The target was a bacterial dUTP diphosphatase.

Target sequence: MQKNDEILYIKRINKFKLPLPAYHKGNGLDLRTSQNITLKPGKKVLVPTGFSIALPKDSIGLIKDRSSLAKKSLHVLAGVIDEDYRGEIGILLINLGKETFHAEKGSRIAQLLILPTKKVKVVEKKKLSLTSRGKNGWGSSGLS

Starting minibinder sequence: GAESEEETEARKKLLEKLYEQARRKGISPKKRKELAQAMIRVLNALDAATTDPEDKNNYKTMIRFLKRSPNAYAFTLVIEFFRRQ

Folding the sequences together gives this model.
Amino acid sequence: MQKNDEILYIKRINKFKLPLPAYHKGNGLDLRTSQNITLKPGKKVLVPTGFSIALPKDSIGLIKDRSSLAKKSLHVLAGVIDEDYRGEIGILLINLGKETFHAEKGSRIAQLLILPTKKVKVVEKKKLSLTSRGKNGWGSSGLS
Amino acid sequence: GAESEEETEARKKLLEKLYEQARRKGISPKKRKELAQAMIRVLNALDAATTDPEDKNNYKTMIRFLKRSPNAYAFTLVIEFFRRQ
């Protein structure tokens, strides 16, 4: 059962009036570059988005590749945004491909996932309990 | 800029040391801000030493992030920019 609708508050930091992050065709909010990008093979760029966010309670932000750019061997690094972060969101891109990547200001270059978090106590065990299938032994599947 | 590769590597190693201090559990907000200011000084030196406009833009962006919010995310963005693949 999904949680109630939650709100992501966003503050615009720069004067370049980018569209707000928005869902487009999936579960991620599109993030756009606030600058033109020319990124040579093997190089990294830190792209400011021009926004800061206030994550909902008990959530984390995760900046991930767009599949269209991952196909061109572009990858997002260091994409975890903690609940209490209020600074500008940045996209750290690396070009793992063989061709120079170009993008104009406003292009969608990453996506932001808003995920619930669960805090756990870590306890070592010598054996782990079986799954719901475990009444038939290791690796077996039971009904349910 | 005329800075040697050795001097640039030394500054990158200093950033790594500052990052390791900044991520220690229980670090005070005051100490974290001091470490961010130390990182900013190193980034300013890197900016002054380069003539590459892309490098300058990256360093200025990192400095802005550290000034606005000297926390784990900003520190991580800076250090991951300089780490090798």

All structures and binding effects described here were computed, and none was measured.

The first candidate combined the binder mutations S69Y, Y73W and R83F, and it came out far behind the starting design in the prediction. Y69 left target Y85 for I13, G87 and E88, while W73 reached further across the target and exchanged a hydrogen bond to the G90 backbone for bonds to A78 and V80. F83 lost the backbone bond to target K44, and binder N57 lost its bond to target Q35. The new contacts apparently did not offset the losses, so the start remained the running best.

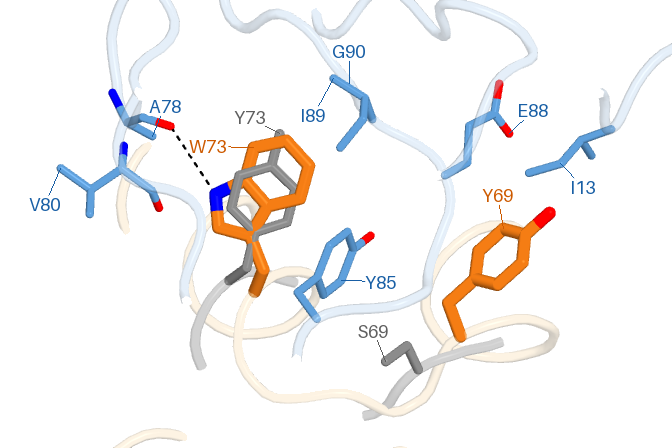
Y73W and S69Y near target V80, Y85 and E88, with old side chains gray, new ones orange and target residues blue. Throughout, dashed lines are the polar contacts of just the one model drawn; the discussion ignores those that don't recur across predictions.

N58Y with F65Y, both in helix 3, fell far behind in the prediction. N58 had hydrogen-bonded to the backbone of target L46, and F65 had rested against target P48, E88, I89 and G90. The candidate could not be placed reliably on the target, leaving no new contacts to interpret.

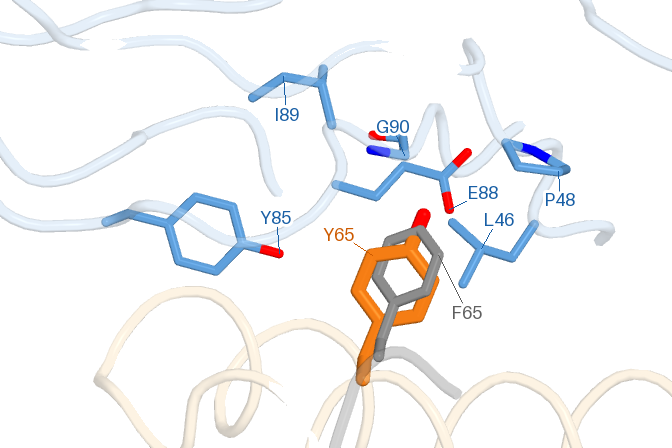
F65Y beside target P48, E88, I89 and G90.

A72L and Y73Q, in helix 4, came out ahead in the prediction and were carried forward. Q73 retained tyrosine's packing against target I81 and Y85, but hydrogen-bonded to the backbones of V80 and D82 instead of G90. A flexible amide, able to donate and accept hydrogen bonds, plausibly suited this exposed loop backbone. Binder S69 also gained a bond to the target G87 backbone. A72 had only grazed target D82 and L72 made no lasting contact, which pointed to Q73 without isolating its effect.

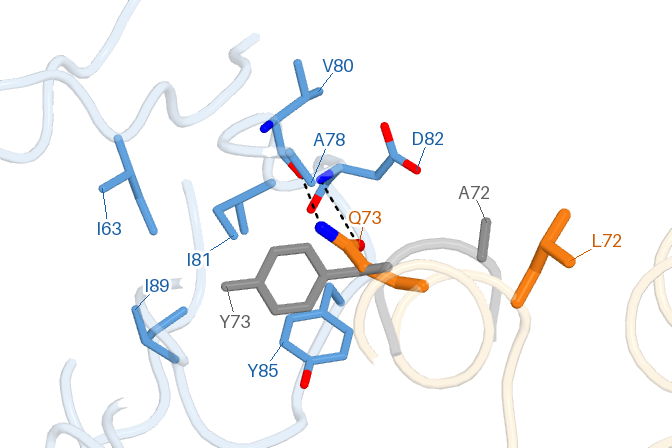
Y73Q and A72L near target V80, I81, D82 and Y85.

The prediction put E54Q with E80I behind the running best. In helix 3, Q54 turned simple packing on target T38 into a hydrogen bond with its backbone. In helix 4, I80 kept the main-chain bond to target K44 and shifted from target A78 to L77 and L92. These reasonable-looking contacts did not explain the setback.

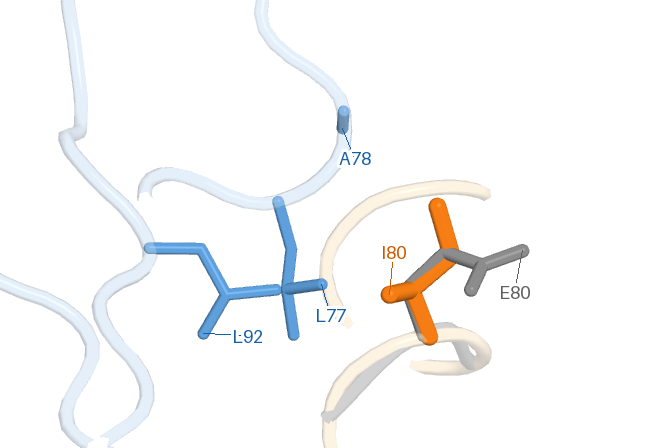
E80I beside target L77, A78 and L92.

E54T, N57S and N58S shortened side chains in helix 3 and came out ahead in the prediction, becoming the running best. T54 hydrogen-bonded to the target T38 backbone and packed against V45, which N58 had previously touched. S57 and S58 preserved the bonds to target Q35 and the L46 backbone. Binder D52 and D55 gained salt bridges to target K43, although the bond from S69 to target G87 disappeared. Shorter polar side chains may have let this end of the helix settle against the target's strands, but no single mutation could be credited.

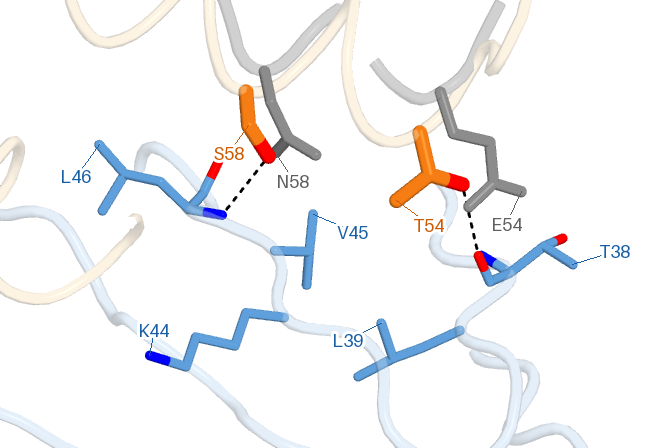
N58S and E54T near target T38, V45 and L46.

R68Q with E80Y finished behind in the prediction. In helix 3, Q68 reduced a salt bridge with target E88 to a neutral hydrogen bond. Y80 reproduced glutamate's contacts with target K44 and A78, adding nothing despite its ring. The lost charge pairing was a plausible cause.

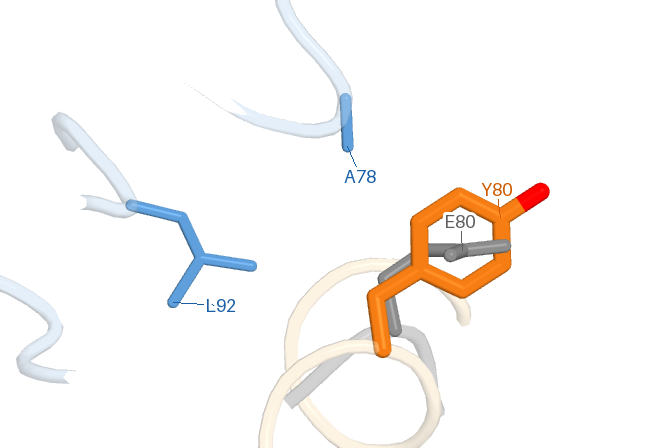
E80Y beside target A78 and L92.

E80W and Q85W also came out behind in the prediction. W80 kept the backbone bond to target K44 but left A78. At the binder's C-terminus, Q85 had touched target K44, L77 and I94, whereas W85 reached only I94. The salt bridge from binder R64 to target E88 was lost too, so the larger rings came with a sparser interface.

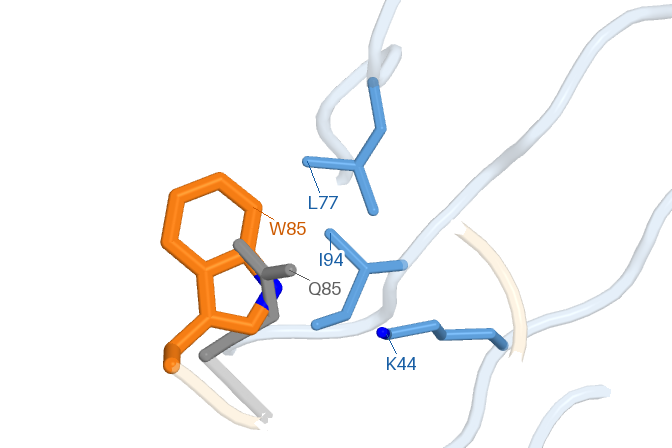
Q85W near target K44, L77 and I94.

With S58D, E80K and R83K, the candidate dropped far behind in the prediction and had no dependable binding geometry. Aspartate could not replace serine as a side-chain donor to the target L46 backbone, and K80 put a positive charge near target K44. Either might have mattered, while R83K conserved charge at a position that had bonded through its main chain.

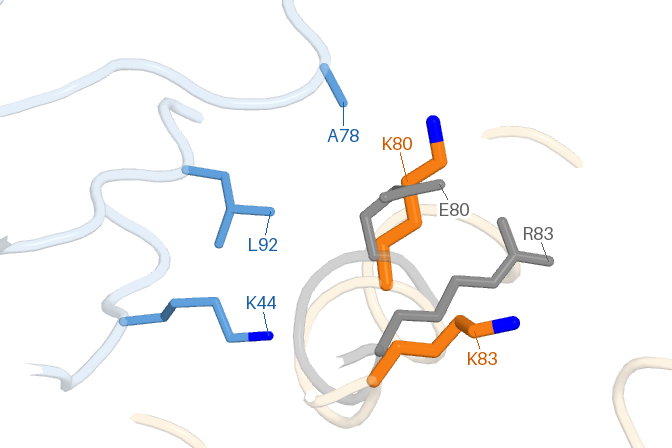
E80K and R83K near target K44, A78 and L92.

N71S with F81Y came out about level in the prediction and was not kept. S71, in the loop before helix 4, touched target Y85 as asparagine had. Y81, in that helix, retained the contacts with target K44 and L92 while adding a hydrogen bond to the K44 backbone and packing on V45. The added contacts brought no evident net gain.

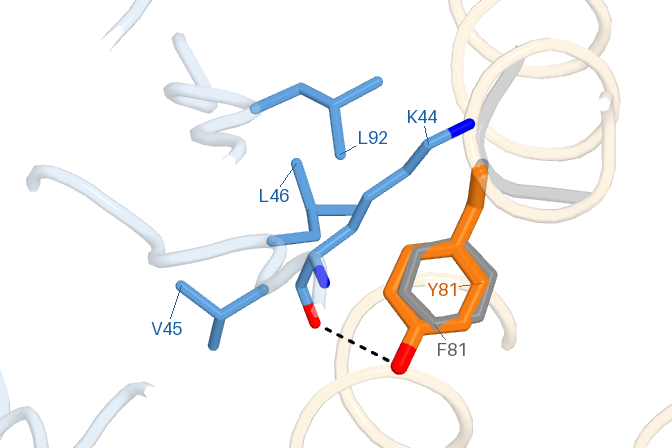
F81Y beside target K44, V45 and L92.

S58I and L77K left the design far behind in the prediction, with its placement unresolved. Both positions had faced target L46, S58 bonding to its backbone and binder L77 packing against it. Removing a hydroxyl from the polar contact and putting a charge into the nonpolar one were both plausible liabilities.

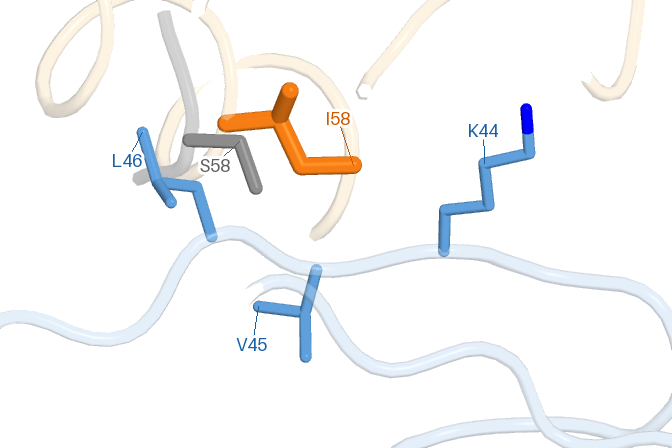
S58I, overlaid on the earlier design's pose, near target K44, V45 and L46.

F65W with Q73A came out behind in the prediction. W65 kept target P48, E88 and G90, exchanged I89 for L46, and hydrogen-bonded to E88. A73 touched only target Y85, giving up I81 and the bonds to the V80 and D82 backbones. Binder L77 and E80 also lost their packing. The losses fitted a useful role for Q73, although tryptophan may have contributed by displacing its neighbors.

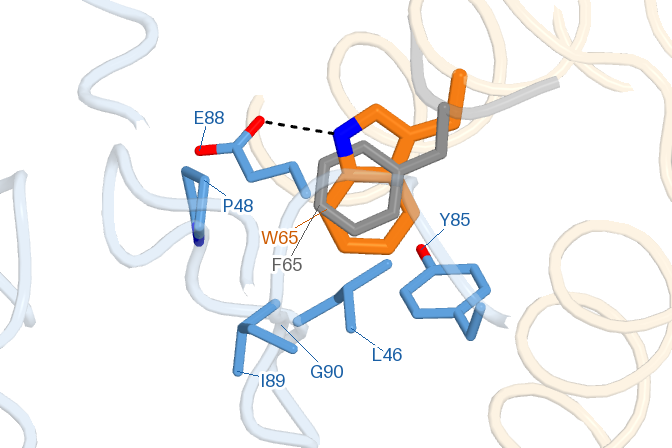
F65W among target L46, P48, E88, I89 and G90.

The prediction placed D52L, E80D and R83T far behind. In the loop before helix 3, L52 replaced a salt bridge to target K43 with packing, and binder D55 lost its bridge as well. D80 and T83 no longer made backbone bonds to target K44, though binder R84 formed one. T54 and S57 lost their bonds to target T38 and Q35. This broad loss of polar contacts probably outweighed the new packing.

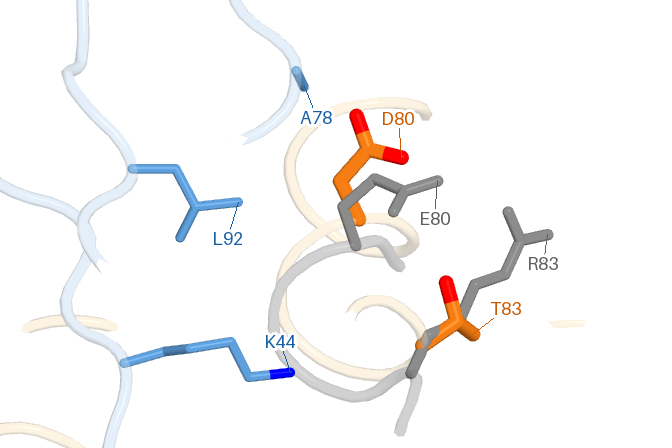
E80D and R83T near target K44, A78 and L92.

S58P with F65Y ended far behind in the prediction and yielded no trustworthy complex. Proline removed the hydroxyl facing the target L46 backbone and could have distorted helix 3. Tyrosine again added a polar group at the contact around target P48, but it had been paired with a mutation at 58 both times, so its own cost was unknown.

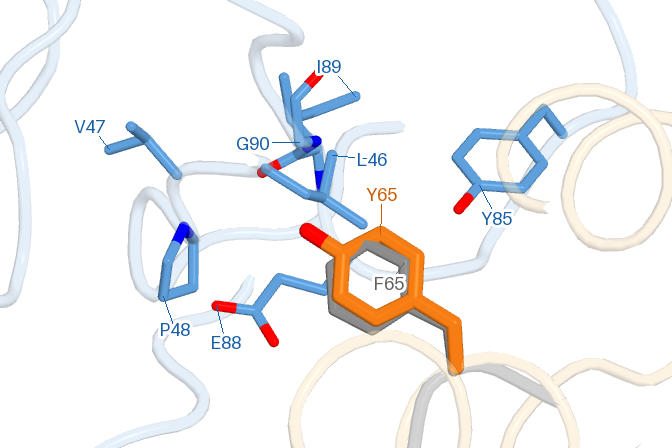
F65Y beside target L46, P48, I89 and G90.

D55K, L77R and F81H came out far behind in the prediction, without a settled position on the target. K55 put a like charge opposite target K43, where aspartate had formed a salt bridge. R77 and H81 made the packing against target L46 and L92 more polar. Repulsion and poorer nonpolar contact were both possible explanations.

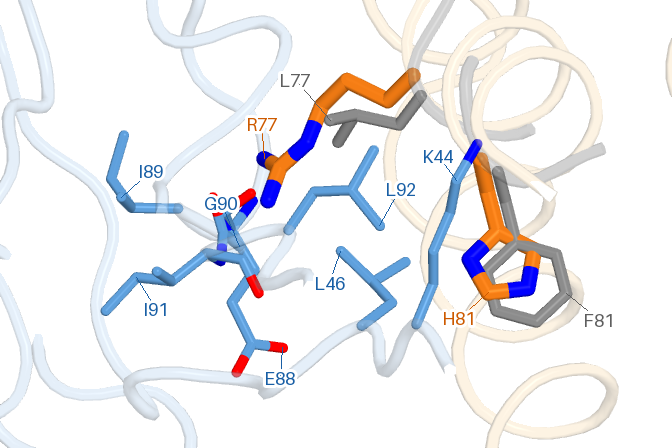
L77R and F81H, overlaid on the earlier design's pose, near target K44, L46 and L92.

T61R with R68A, both in helix 3, landed far behind in the prediction. R61 still packed against target L46 and P48, but A68 lost the salt bridge to E88, as did the unchanged binder R64. F65 slid from target P48 and I89 toward L46. An arginine at 61 thus did not replace the pairing with target E88, and its bulk may have disturbed F65.

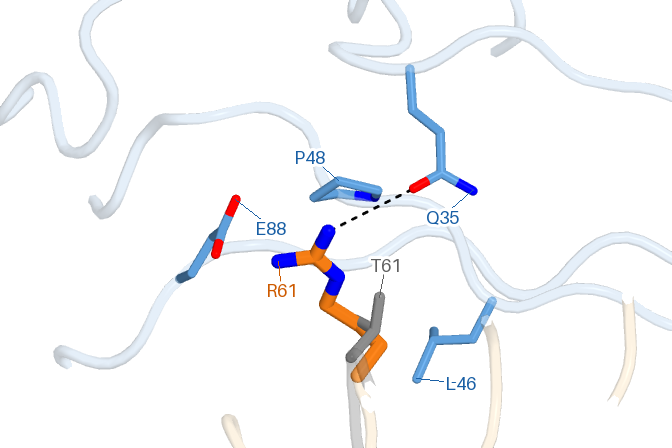
T61R near target Q35, L46, P48 and E88.

For S58M with R83Q, the result was far behind in the prediction, and no credible binding mode emerged. Methionine lacked serine's hydroxyl for the target L46 backbone. Because R83 had bonded to target K44 through its main chain, which glutamine shares, position 58 was the likelier cause, though the mutations were not separated.

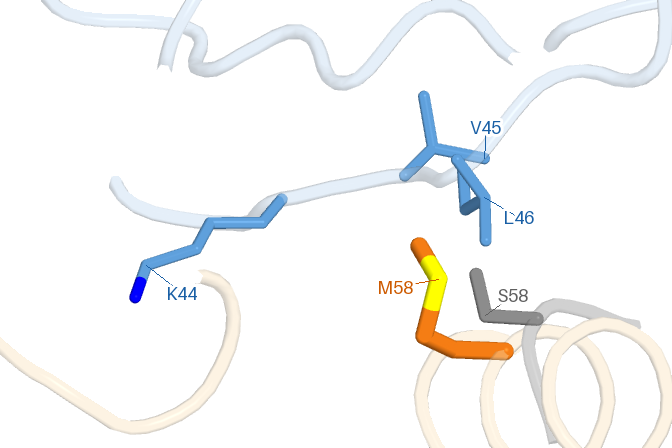
S58M beside target K44, V45 and L46.

R64Y, E80D and F81H came out far behind in the prediction, with the complex too uncertain to read. Y64 removed a positive charge that had paired with target E88, D80 shortened the side chain beside target A78, and H81 weakened the nonpolar character facing L92. Their individual effects could not be distinguished.

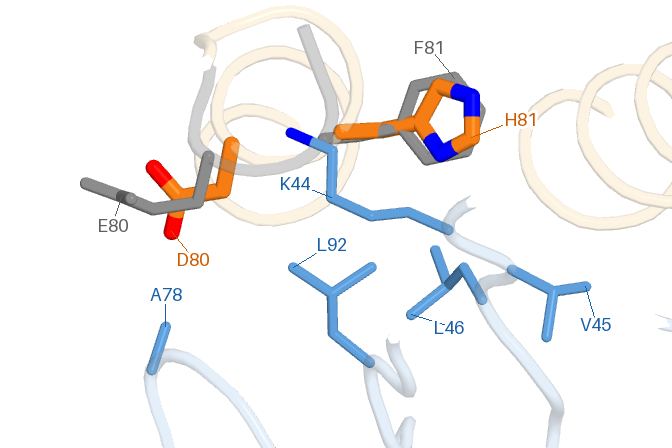
F81H and E80D near target K44, A78 and L92.

The best design overall in the prediction carried E54T, N57S, N58S, A72L and Y73Q, and its interface was modelled with confidence.

Final sequence: GAESEEETEARKKLLEKLYEQARRKGISPKKRKELAQAMIRVLNALDAATTDPTDKSSYKTMIRFLKRSPNLQAFTLVIEFFRRQ

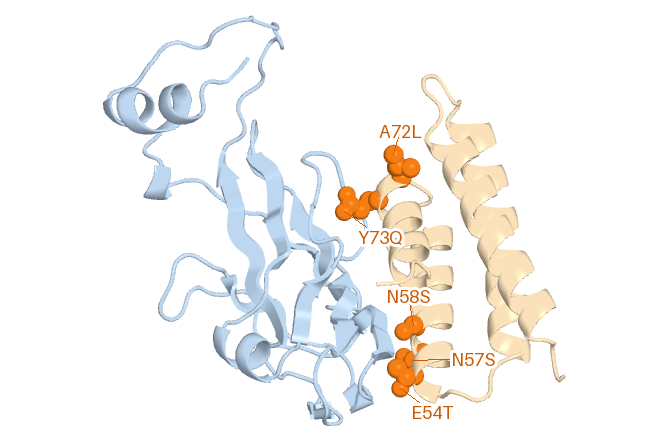
The final complex, with the target pale blue, the binder pale orange and side chains that differ from the start as orange spheres.

The predictions favored a compact, largely nonpolar center, with binder T61, F65 and L77 covering target L46, P48, I89 and G90, and F81 against target K44 and L92. Tyrosine at 81 appeared tolerated. Complementary charges flanked this center: binder D52 and D55 for target K43, and R64 and R68 for target E88. Short polar residues suited 54, 57 and 58, facing target T38, Q35 and the L46 backbone, while glutamine at 73 suited the V80 and D82 backbones. Binder residues 80, 81 and 83 held target K44 through their main chains.

The predictions argued against removing those charge pairs, putting a charge at 77, or adding large rings simply to gain contact. Every candidate that replaced E80 fell behind, and every one with a residue other than serine or asparagine at 58 fell far behind. Because mutations were always tested in combination, these preferences remained inferences.